Interviewer: The target is a UPF0033 domain-containing protein from Actinomycetota: MSVLDCRGQRCPLPVIALARRLPEVEVGEVVRVLADDPAAANDIPAWCRMRGQEYLGATEVDGSPAFDVRRVS

The starting nanobody, numbered sequentially along its chain: QVQLVESGGGLVQAGGSLRLSCAASGSIASFNGLGWYRQAPGKQRELVAVIFSSGLLEYADSVEGRSTISSDNAKNTVYLQLSSLKPEDTAVYYCNALRLLTRRGRDYDKYWGQGTQVTVSS

All structures and outcomes here are model predictions, untested by experiment.

Round 1 changes the binder's G to V at position 33 and L to Y at position 98. Is this variant worse at binding?

Designer: Yes, it is predicted to be worse, so the starting design remains our template. G33 in CDR1 grazes the target's M50, while L98 in CDR3 packs against A46, R49 and M50 on a target helix. The variant has no reliable pose. Either larger side chain might crowd that helix.

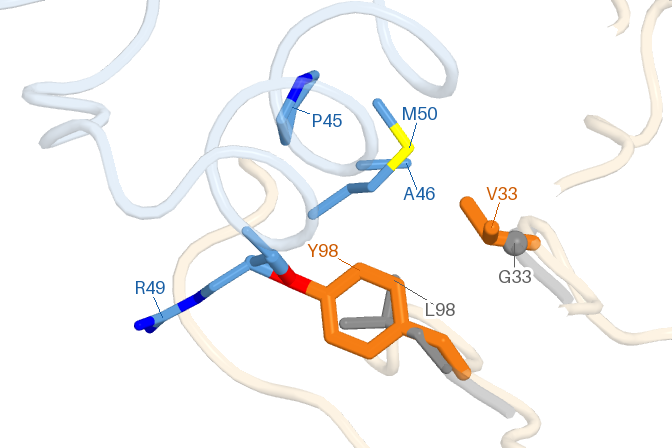
L98Y and G33V near target P45, A46, R49 and M50, with old side chains gray, new ones orange and target residues blue. In every panel, a dashed line is a polar contact in that particular model; the text counts only contacts that most of the models share.

Interviewer: Would V to F at position 50, with Y to Q at position 108, compromise the binder's hold?

Designer: Yes, the predicted hold weakens. The binder's V50 in CDR2 rests on target M50, and its Y108 in CDR3 on target R49. With no dependable pose, I can only suggest that phenylalanine is too bulky or that glutamine lacks the ring's packing surface.

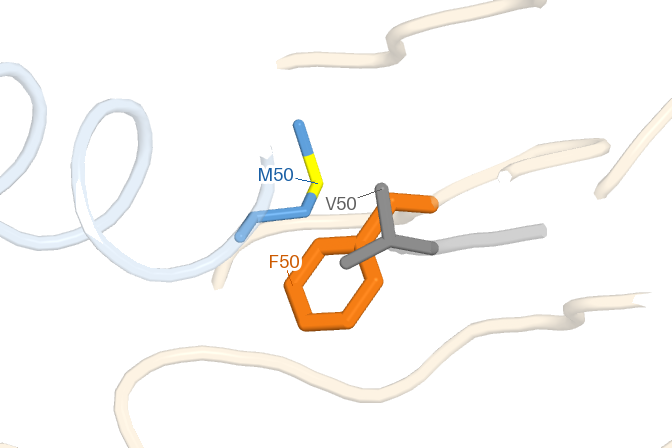
V50F beside target M50.

Interviewer: R to K at position 106: stronger or weaker binding?

Designer: Neither; the predictions are about equal, and the template stays. R106 in CDR3 hydrogen-bonds through its backbone to target R49 and also bonds to the backbone of target L56. Lysine only brushes R49, so those bonds appear dispensable.

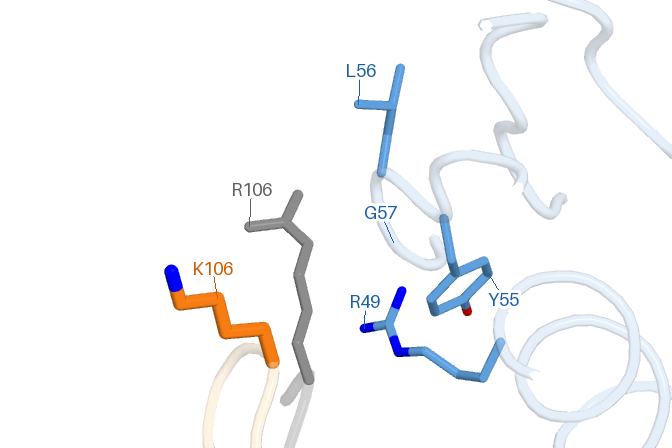
R106K with target R49, Y55, L56 and G57.

Interviewer: Take R to L at position 106 and K to D at position 110. Variant and template bind about equally: true or false?

Designer: False; the variant is predicted to bind better and becomes the template. L106 trades arginine's hydrogen bonds for hydrophobic packing on Y55, in a target strand. In CDR3, K110's bond to the target's R49 backbone gives way to a salt bridge between D110 and R49. The binder's S54 loses its hydrogen bond to target D43. Either new contact could explain the gain.

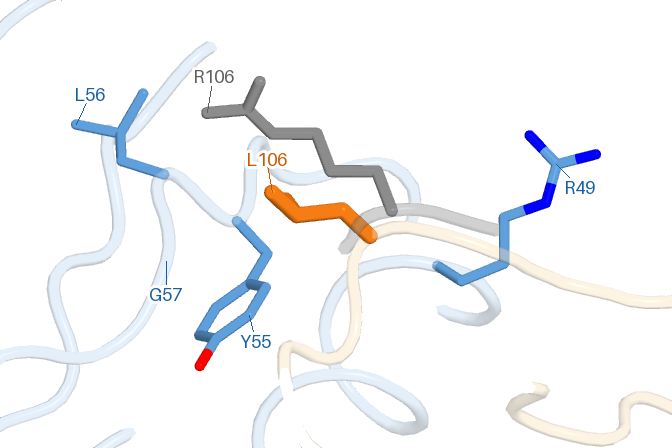
R106L with target R49, Y55, L56 and G57.

Interviewer: If the binder carried L to W at position 98, would binding get stronger?

Designer: No, it is expected to weaken sharply. Leucine fits against target A46, R49 and M50, whereas tryptophan yields no convincing pose. The site probably lacks room for a large ring.

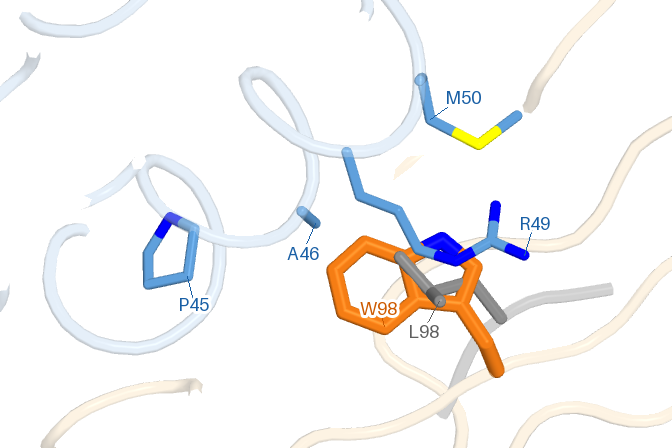
L98W with target P45, A46, R49 and M50.

Interviewer: Is the variant with L to I at position 98 a worse binder?

Designer: No, it is computed to be equivalent, and we keep leucine. Isoleucine covers the same target residues, suggesting that a medium aliphatic side chain suits this spot. The binder's S54 regains target D43 and its L56 packs on target P12, without evident benefit.

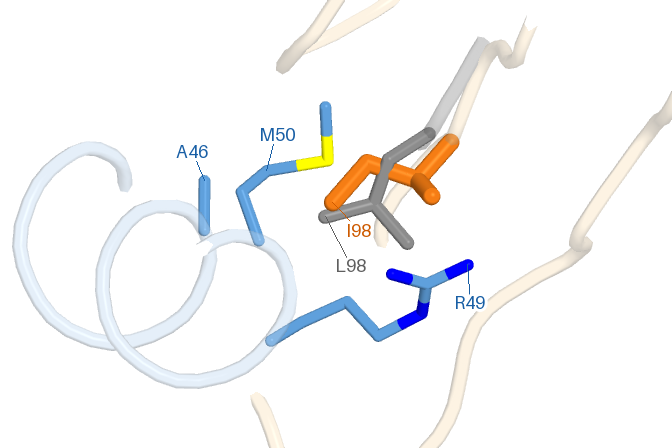
L98I with target A46, R49 and M50.

Interviewer: Would F to Y at position 52, plus D to K at position 110, compromise the hold?

Designer: Unlikely; the predicted hold tightens greatly, and both mutations enter the template. Y52 in CDR2 packs on target A46, W47 and M50, just as phenylalanine does. The restored K110 exchanges the salt bridge for its original bond to the R49 backbone. Elsewhere, framework Y37 gains packing on target M50, and the binder's S54 and L56 engage target D43 and P12. These contacts don't reveal which mutation matters more.

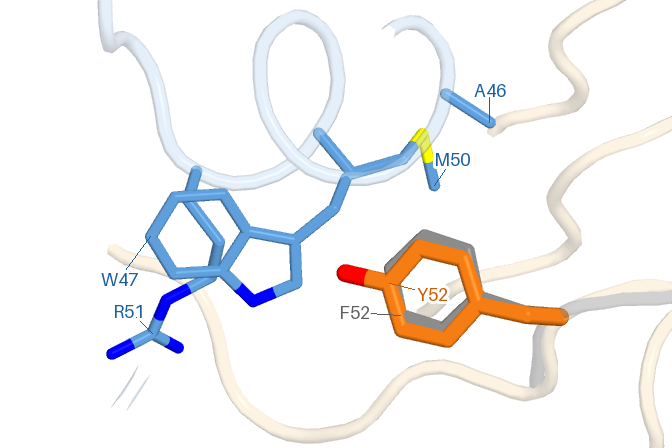
F52Y with target A46, W47, M50 and R51.

Interviewer: E to N at position 58: stronger or weaker?

Designer: Much weaker, by prediction. E58 in CDR2 hydrogen-bonds to target W47 and forms a salt bridge with R51. Asparagine, shorter and uncharged, leaves no trustworthy pose, perhaps because it cannot preserve that pairing.

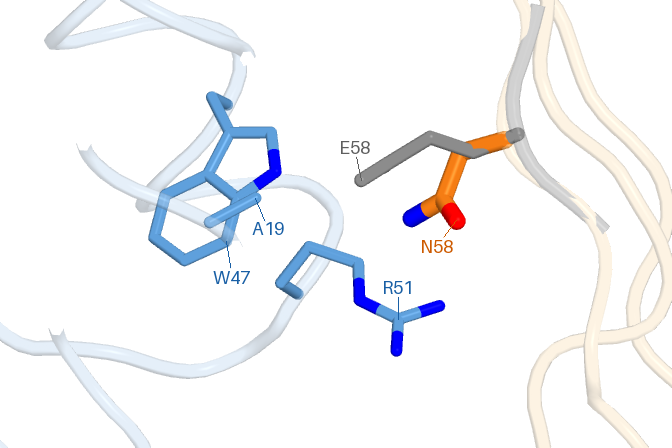
E58N, overlaid on the earlier design's pose, with target A19, W47 and R51.

Interviewer: With Y to F at position 52 and R to E at position 103, binding stays about equal. True or false?

Designer: False; modelled binding is far worse. F52 keeps the ring's packing, but the binder's S54 loses its bond to target D43. In CDR3, R103 skims target A41 and N42, and E103 skims only A41. The missing hydroxyl or the charge reversal could be responsible, so tyrosine's contribution is still not isolated.

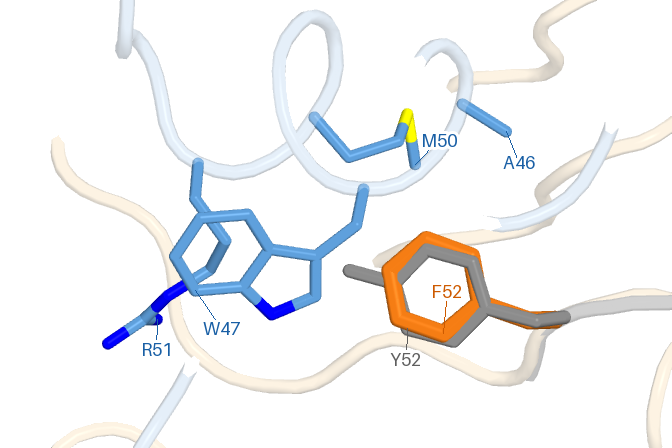
Y52F with target A46, W47, M50 and R51.

Interviewer: Would Y to A at position 52 strengthen binding?

Designer: No, it is predicted to weaken drastically. Alanine removes the ring that spans target A46, W47 and M50, and no credible pose remains. That broad hydrophobic contact looks central to the interface.

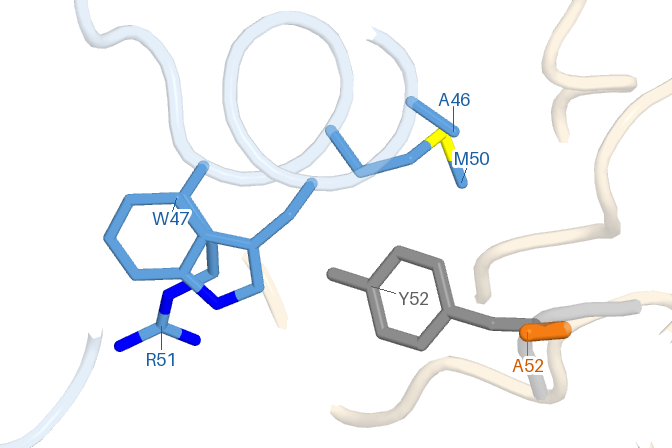
Y52A, overlaid on the earlier design's pose, with target A46, W47, M50 and R51.

Interviewer: Does N to W at position 96 make a worse binder?

Designer: Yes, far worse in the prediction. N96 in CDR3 lies at the very edge of contact with target M50. The tryptophan variant cannot be placed confidently, so a light contact need not mean space for a bulky residue.

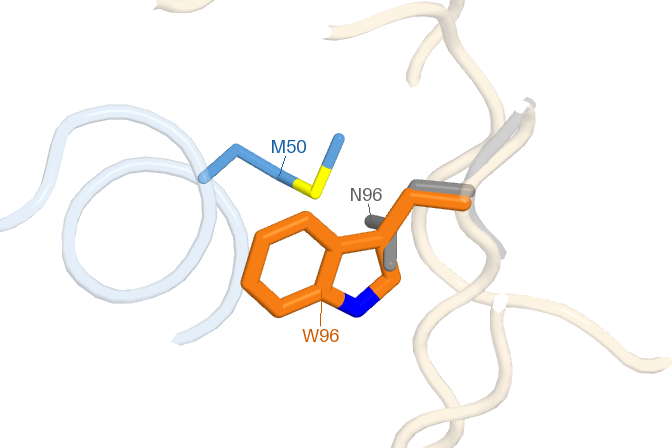
N96W beside target M50.

Interviewer: Would G to S at position 35, with E to Q at position 58, compromise the hold?

Designer: Yes, the computed hold suffers badly, and the pose becomes uncertain. G35 in CDR1 just reaches target M50, where serine might crowd it. Glutamine retains E58's length but lacks the charge that pairs with target R51. That echoes the asparagine result, though serine may share the blame.

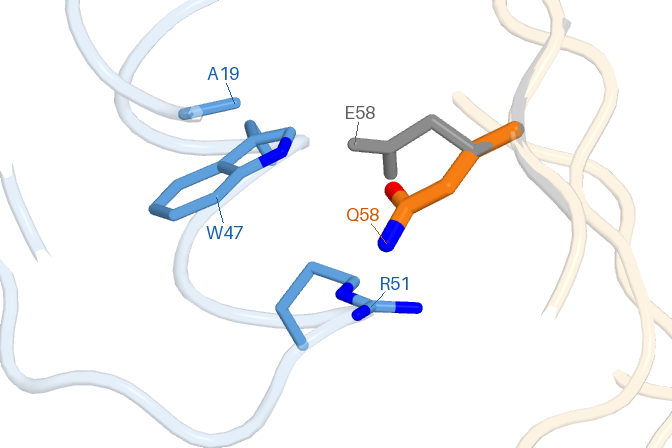
E58Q, overlaid on the earlier design's pose, with target A19, W47 and R51.

Interviewer: L to Y at position 100: stronger or weaker?

Designer: Weaker, the model predicts. L100 in CDR3 packs on target N42 and P45. Tyrosine packs on P45 and A46 and hydrogen-bonds to the backbones of N42 and A46. However, the binder's R104 and L106 lose backbone hydrogen bonds to target Y55 and R49, respectively. Accommodating the ring may shift the loop, costing more than it gains.

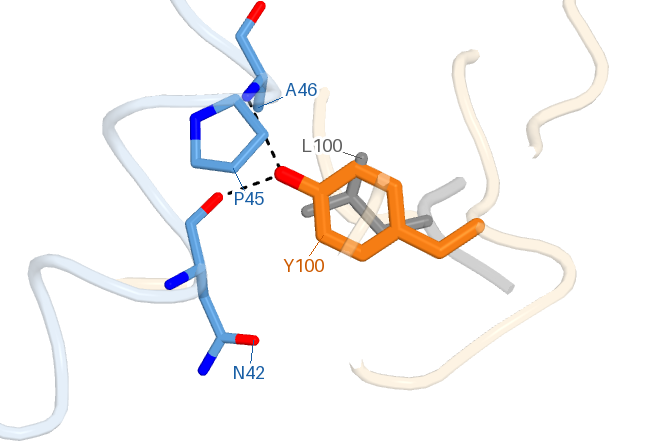
L100Y with target N42, P45 and A46.

Interviewer: N to D at position 32 and G to I at position 105 leave binding about equal. True or false?

Designer: False; predicted binding is much worse, with no reliable pose. N32 in CDR1 lightly meets target N42 and A46, and G105 in CDR3 bonds through its backbone to target R49. Isoleucine may prevent a loop shape that glycine allows, or aspartate's charge may be unwelcome.

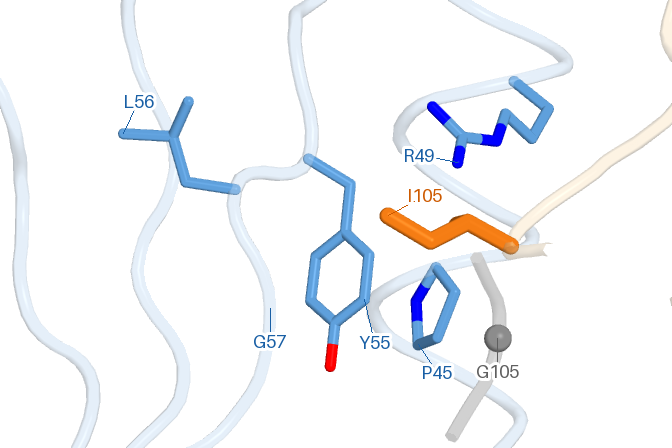
G105I, overlaid on the earlier design's pose, with target P45, R49, Y55, L56 and G57.

Interviewer: If the binder carried G to A at position 33, would binding get stronger?

Designer: Yes, it is predicted to strengthen, and this becomes the template. Glycine hardly reaches target M50, whereas alanine packs against it. One methyl group probably fills a small gap. Valine in round 1 came with L98Y, so its own effect is unknown.

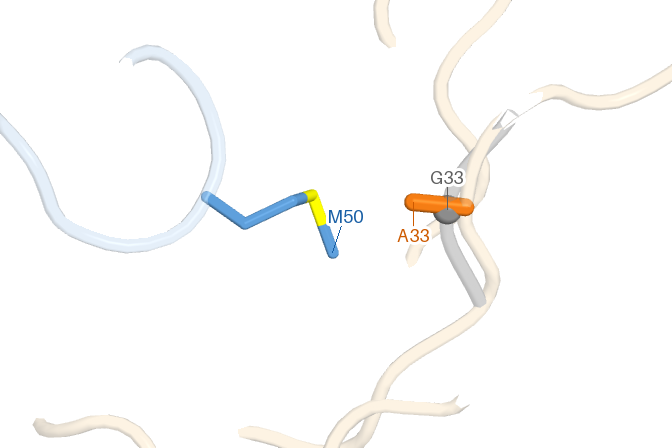
G33A beside target M50.

Interviewer: Is the variant with N to I at position 32 and N to G at position 96 worse?

Designer: Yes, predicted binding is far worse. I32 turns a glancing contact with target N42 and A46 into packing, while G96, like asparagine, scarcely meets M50. The binder's E58 recovers its salt bridge to target R51, absent in the current template. But its L100 loses target P45, and its G105 loses the bond to R49. Either mutation might unsettle CDR3.

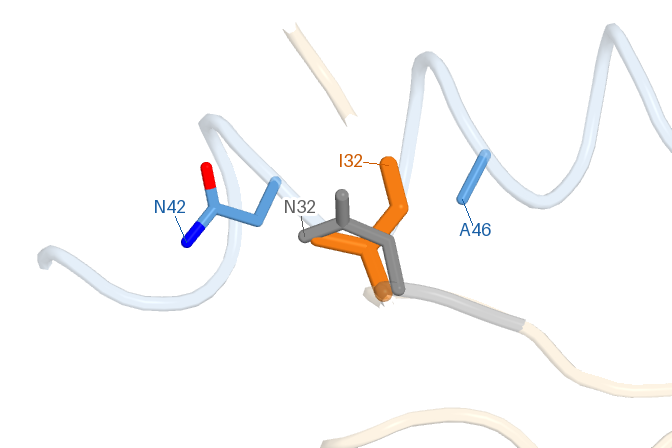
N32I with target N42 and A46.

Interviewer: Which design is best overall?

Designer: The round 15 template, carrying G33A, F52Y and R106L. It has a confident modelled interface and is predicted to bind far better than the start: QVQLVESGGGLVQAGGSLRLSCAASGSIASFNALGWYRQAPGKQRELVAVIYSSGLLEYADSVEGRSTISSDNAKNTVYLQLSSLKPEDTAVYYCNALRLLTRRGLDYDKYWGQGTQVTVSS

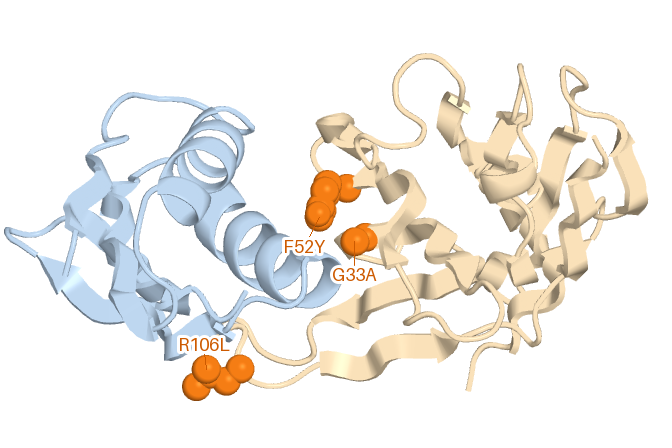
The final complex, with the target pale blue, the binder pale orange and side chains differing from the start as orange spheres.

Interviewer: What does this target want from a binder?

Designer: The predictions favor close hydrophobic packing around target M50 and its helix. On the binder, that means an aromatic ring at 52, with tyrosine in the best design, alanine at 33, and leucine or isoleucine at 98, supported by Y37 and V50. They favor glutamate at 58 by target W47 and R51, although its salt bridge is not always present, and leucine over tyrosine at 100.

The best design also surrounds target R49 with G105, Y108 and K110 and sets L106 on target Y55, though these choices are never tested singly. The predictions argue against tryptophan at 96 or 98, removing the ring at 52, and adding contacts at the expense of CDR3's backbone hydrogen bonds.